Student: A phenylalanine on a target helix, surrounded by binder side chains, stands out at this site on a BON domain-containing protein from Neisseriales.

The target sequence is: MKRIASRTLLLAALACSGAFAAHAVYADDAAVAAPTDEQLAISVKQVLDAEPELKPLDLKVSSKKGEVTIEGVMTDDQQMFKAGQAAEKVPGVKFVINKMEQKG

The starting minibinder is: SREPKKEFIASLENQIRIFRRHINSGKPIPPGFLQLLIEIVQSFIRRVKRVLAEVKAAGDKELTADLEKLLAQFKEVLVELQNQ

Folding the sequences together gives this model.
Amino acid sequence: MKRIASRTLLLAALACSGAFAAHAVYADDAAVAAPTDEQLAISVKQVLDAEPELKPLDLKVSSKKGEVTIEGVMTDDQQMFKAGQAAEKVPGVKFVINKMEQKG
Amino acid sequence: SREPKKEFIASLENQIRIFRRHINSGKPIPPGFLQLLIEIVQSFIRRVKRVLAEVKAAGDKELTADLEKLLAQFKEVLVELQNQ
């Protein structure tokens, strides 16, 4: 359970409050183990929400063929950079389109 | 498809403007933030090179030129950040 994301799939970190194992991410209908866009967006959103400074921003994540878009309002440039960096590390992301905007 | 790649380029051009604002501000960049910016720019260079190879193989001369220009800009930004 703790180190399940070994081969194919984006899994939430297991030791935290999330008690659901990555159930639907086991849908191994992708013979090459590429995540669906829906699953990828969920995984990226989970990674962003795991960051205390990003969670309050309630960032919106979408994916199209692994091309991930992040949208939302930020109060600091560091938030944009940290969100992009965290999203790029999620397996299956081809590139990130960071559309975060600074308020004002 | 070309549209997501155009949006990718536009988003990175926006981030280049932000990097240059910090470099040209006349104020020291805090060391932790500077290290973050350097790592991000290095990651963007790798990502741009990958997308560039893809669009070159597809024969898209317009996106190729745009990405080559973007890559050169990031390499300049990287040098500027490392000289901070």

Tutor: That is the target's F81, which both binder helices reach. Beside its helix, a target strand presents F95, I97 and N98. Every structure and verdict here comes from computation, with no affinity measured.

Student: What does F to N at position 8, in the binder's first helix, do?

Tutor: Predicted binding is greatly reduced. F8 rests against the target's F95, and with asparagine the binder cannot be placed reliably. A small polar amide probably cannot replace that broad hydrophobic contact.

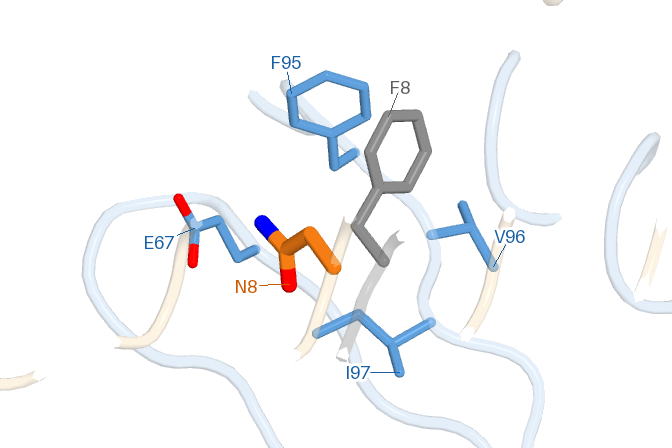
F to N at position 8 near target F95, V96 and I97, with the old side chain gray, the new one orange and target residues blue. The close-ups each come from a single predicted structure, whose polar contacts are dashed; the discussion ignores those that don't recur across predictions.

Student: And V to T at position 41, in the second helix?

Tutor: It ranks better and becomes the incumbent, the design to beat. Neither side chain consistently touches the target, so the effect seems indirect. Binder L36 gains contact with target F81, and binder E39 and I40 engage target Q85, while binder R47 leaves target F95.

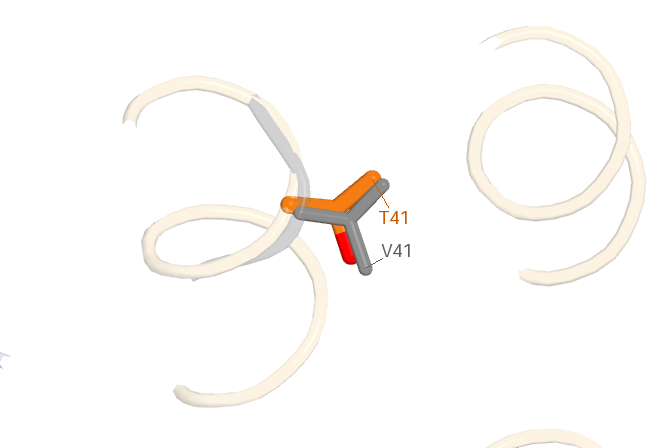
V to T at position 41, with no target residue near enough to draw.

Student: What about E to Q at position 7?

Tutor: Predicted binding is essentially unchanged, so E7 stays. Glutamine still lies against the target's I97 but loses the salt bridge to its K99, suggesting that this charge pair adds little.

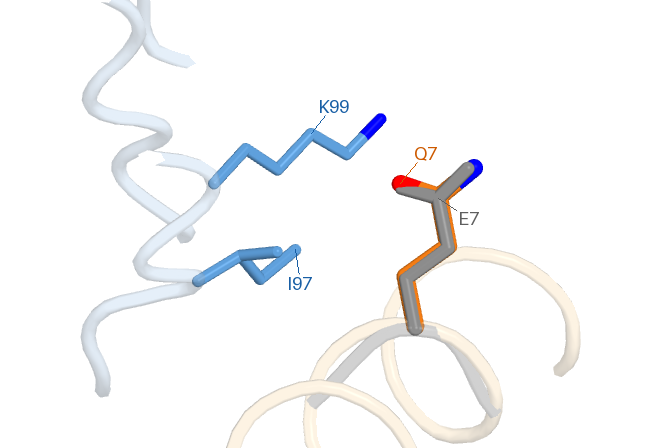
E to Q at position 7, beside target I97 and K99.

Student: How does F to W at position 19 fare?

Tutor: It is computed to be highly unfavorable. Either ring meets target F81, but binder L36 loses that residue and binder R21 loses its salt bridge to target D77. The bulkier indole may push its neighbors out of register.

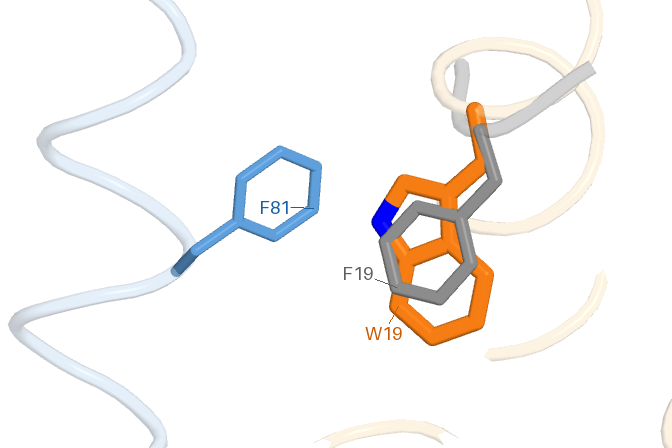
F to W at position 19, beside target F81.

Student: What follows from F to T at position 33, in the second helix?

Tutor: This mutant is expected to be a much weaker binder. F33 covers the target's Q78 and F81, whereas threonine only grazes Q78, and binder Q15 also loses F81. Threonine is probably too short to fill the space.

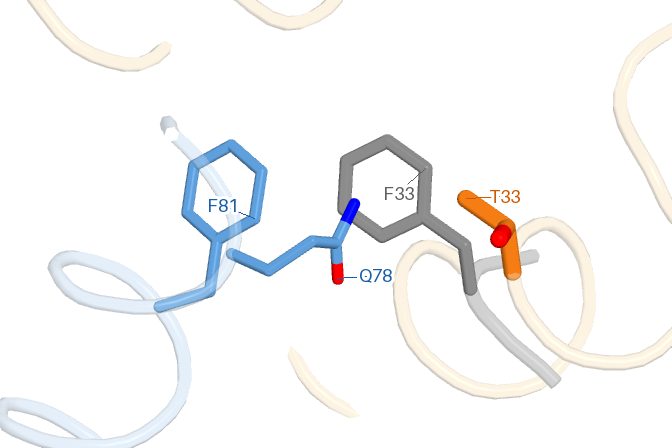
F to T at position 33, with target Q78 and F81.

Student: And F to I at position 33?

Tutor: It also ranks far worse. Isoleucine reaches target Q78 but misses F81, as binder Q15 and L36 now do, and binder E39 loses its hydrogen bond to target Q85. Hydrophobicity alone apparently cannot replace the flat ring.

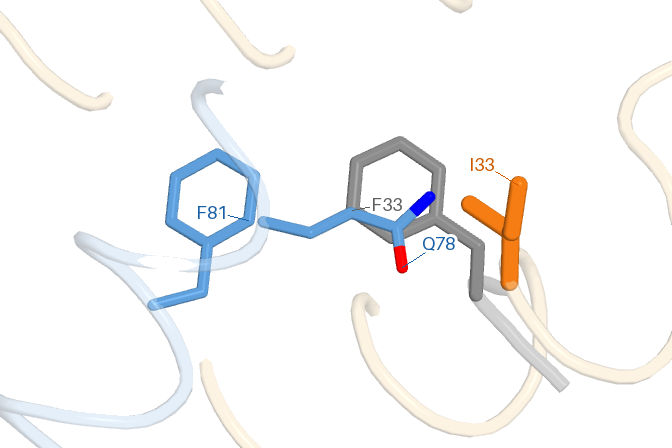
F to I at position 33, with target Q78 and F81.

Student: What does Q to R at position 35 do?

Tutor: The change is predicted to be harmless, and the incumbent stands. Neither residue makes lasting contact with the target, so the added charge presumably has no partner there.

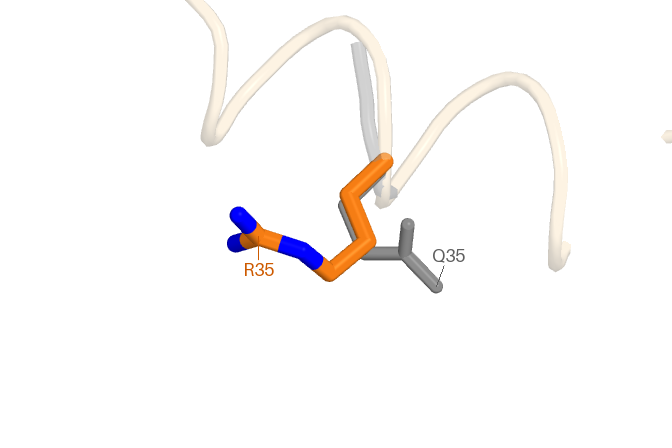
Q to R at position 35, with no target residue within drawing range.

Student: How about F to L at position 8?

Tutor: Predicted binding is reduced, though less than with asparagine. Leucine still touches target F95, but binder S11 loses target I97, and binder R47 trades backbone hydrogen bonds for other contacts. Leucine seems to supply the ring's greasiness without its full surface.

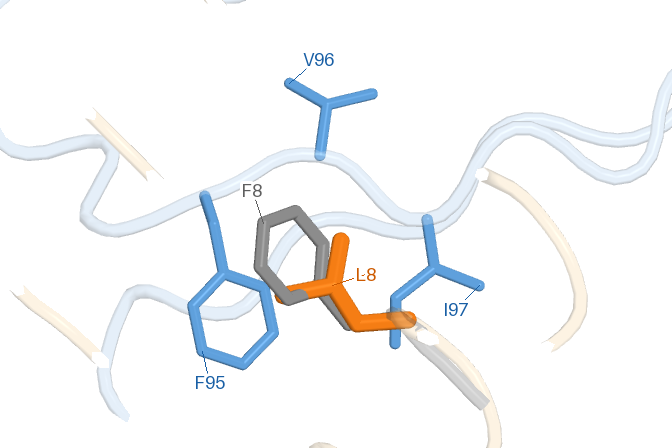
F to L at position 8, near target F95, V96 and I97.

Student: What happens with Q to L at position 15, in the first helix?

Tutor: It is predicted to be very harmful. Glutamine spans the target's M80 and F81, while leucine keeps only F81. Binder L36 loses target F81 and K82, and binder S43 its hydrogen bond to target E88. Despite new salt bridges elsewhere, the branched side chain appears to fit poorly.

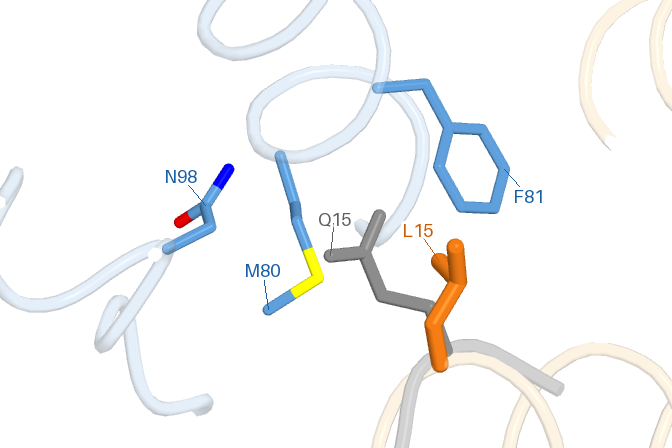
Q to L at position 15, among target M80, F81 and N98.

Student: And S to V at position 11?

Tutor: That mutant ranks far worse. Serine sits against the target's strand at I97 and N98, and valine leaves no trustworthy model of the complex. The space may be too tight or too polar for it.

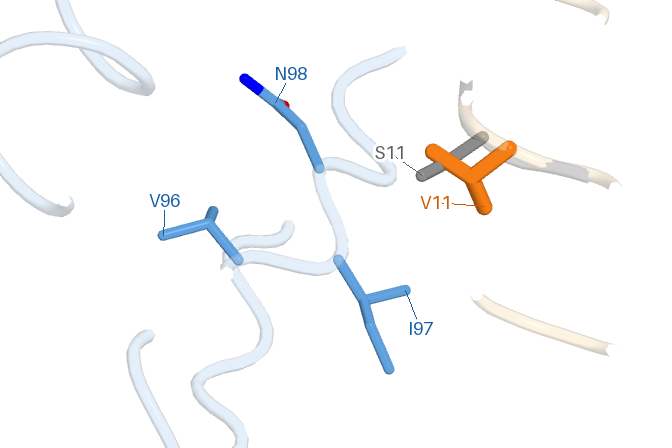
S to V at position 11, facing target V96, I97 and N98.

Student: What about L to P at position 36?

Tutor: Predicted binding is sharply reduced. In the incumbent, leucine lies across the target's Q78, F81 and K82; with proline, the binder's placement is uncertain. Proline lacks a backbone amide hydrogen and likely distorts the second helix.

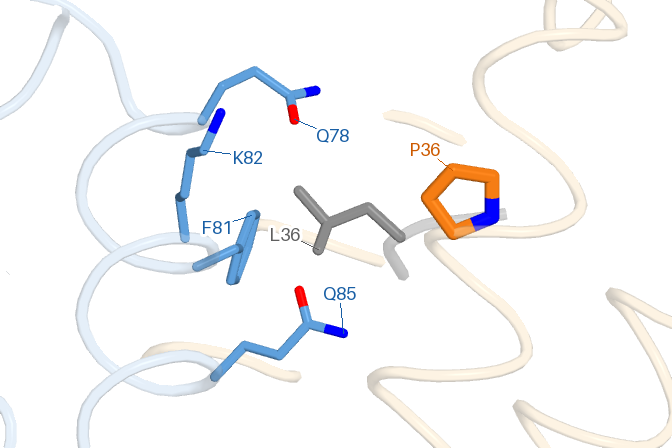
L to P at position 36, near target Q78, F81, K82 and Q85.

Student: And L to K at position 36?

Tutor: A weaker binder is expected, though the drop is smaller than with proline. Lysine holds none of leucine's contacts, and binder Q15 loses target F81. Lysine suits helices, but its charge is probably unwelcome beside the target's F81 and K82.

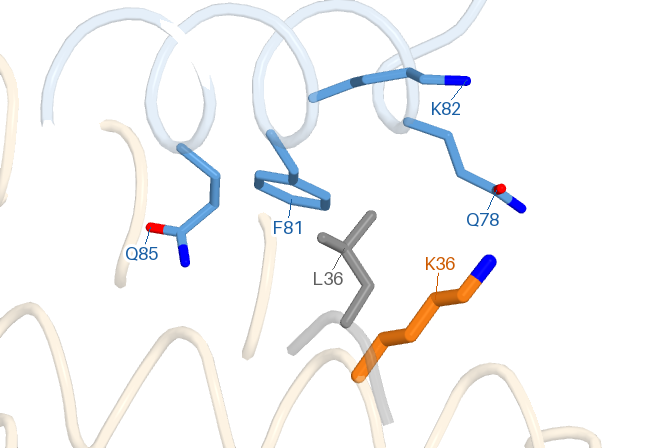
L to K at position 36, near target Q78, F81, K82 and Q85.

Student: How does R to T at position 47, further along that helix, fare?

Tutor: Predicted binding is improved, and this mutant, which retains T41, becomes the incumbent. Arginine hydrogen-bonds to the target's backbone at E88, V93 and K94, whereas threonine only brushes K94 and F95. Binder I40 also loses target F81, so the contacts do not explain the gain.

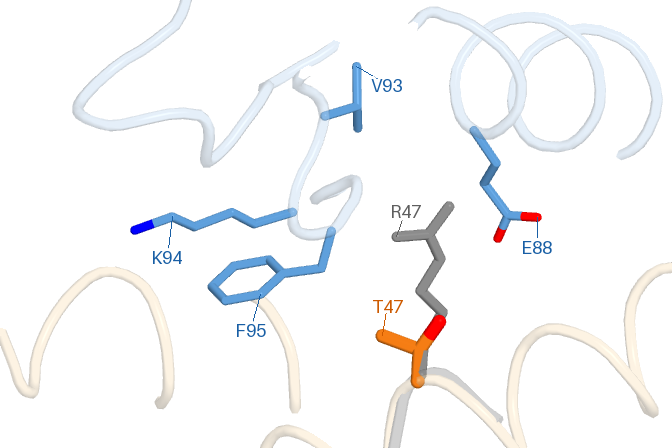
R to T at position 47, with target E88, V93, K94 and F95.

Student: What does F to Y at position 33 do?

Tutor: It ranks about level with the incumbent, so F33 stays. Tyrosine preserves the contacts with target Q78 and F81 and adds a hydrogen bond to target D77. The shared six-membered ring seems to matter more than the hydroxyl.

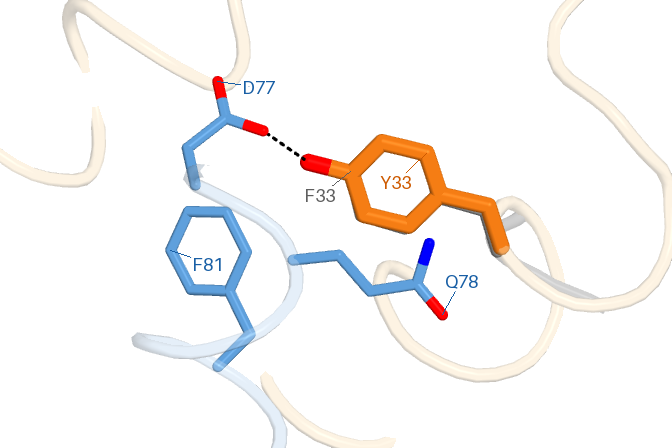
F to Y at position 33, beside target D77, Q78 and F81.

Student: And F to H at position 33?

Tutor: This is computed to be strongly unfavorable. Histidine skims target Q78 and misses F81. Binder I40 regains F81, but binder L36 loses it, and both L36 and E39 let go of target Q85. The smaller, more polar ring probably covers this patch poorly.

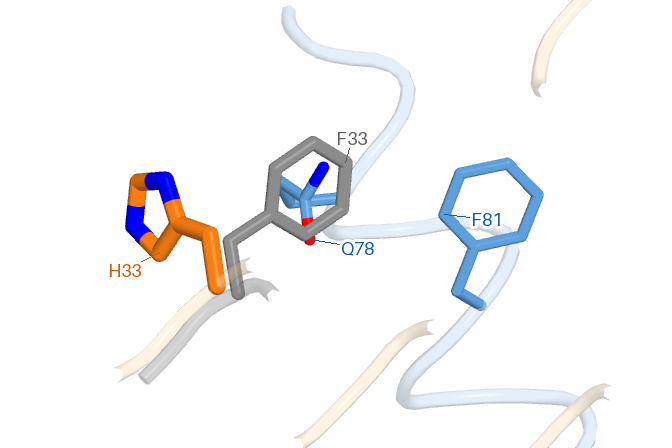
F to H at position 33, beside target Q78 and F81.

Student: What about I to V at position 40?

Tutor: Predicted binding is about unchanged, and I40 is kept. Isoleucine touches target Q85 and valine touches target F81 instead, while binder L36 shifts from target Q85 to Q78. Either branched hydrophobic residue seems to be accommodated.

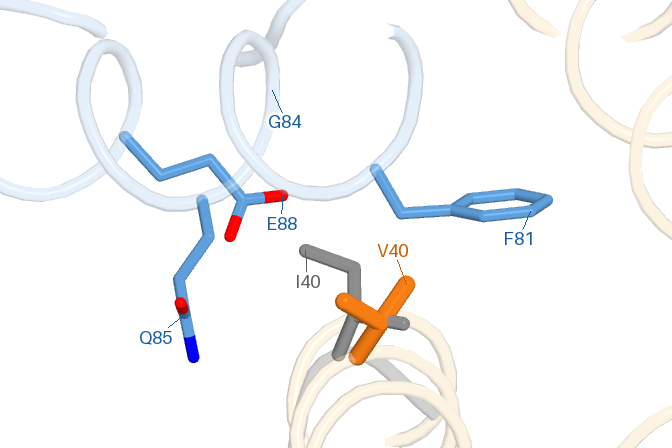
I to V at position 40, near target F81, G84, Q85 and E88.

Student: And Q to K at position 15?

Tutor: It ranks far worse. Lysine keeps the target's M80 and F81 and adds N98, but binder S11 loses target I97 and binder L36 loses target Q85. Partly burying a charge may be costly. Together with leucine's result, this suggests a preference for a neutral polar side chain.

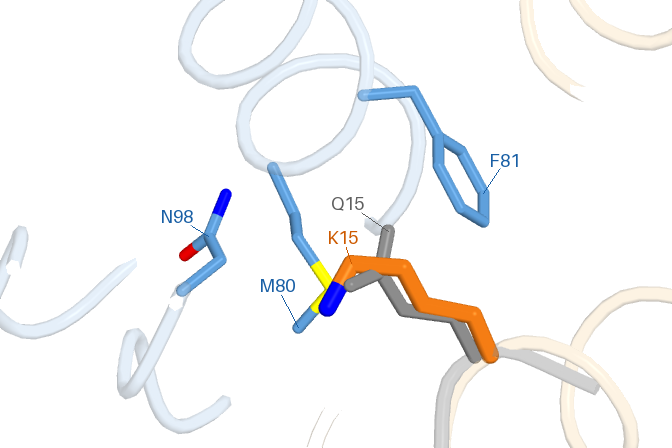
Q to K at position 15, among target M80, F81 and N98.

Student: Which design comes out best overall?

Tutor: The one carrying V to T at position 41 and R to T at position 47. It ranks far better than the start, and its interface is predicted with confidence.

Its sequence is: SREPKKEFIASLENQIRIFRRHINSGKPIPPGFLQLLIEITQSFIRTVKRVLAEVKAAGDKELTADLEKLLAQFKEVLVELQNQ

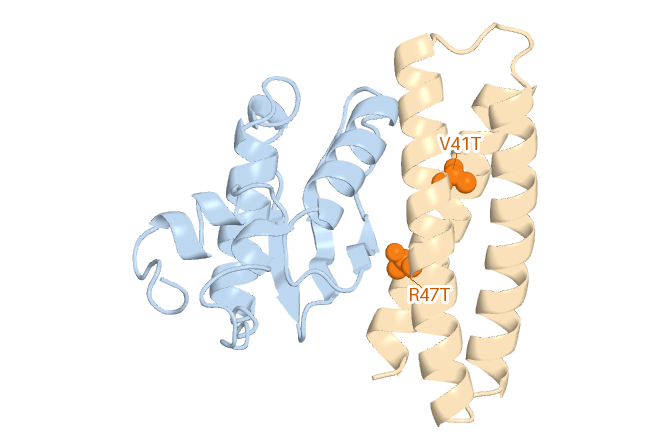
The whole final complex, with the target pale blue, the binder pale orange and the changed side chains, T41 and T47, as orange spheres.

Student: So what does this target want from a binder?

Tutor: The predictions favor well-fitted hydrophobic cover for the target's F81 and F95. On the binder, that means phenylalanine at 8 against F95 and, around F81, phenylalanine at 19, phenylalanine or tyrosine at 33, and leucine at 36. Between those patches they favor a small serine at 11 and a neutral glutamine at 15. Threonine is preferred at 41 and 47, for reasons direct contacts leave open, while 7, 35 and 40 tolerate the changes tried.

They argue against smaller side chains at 8 or 33, extra bulk at 11 or 19, leucine or lysine at 15, and proline or lysine at 36.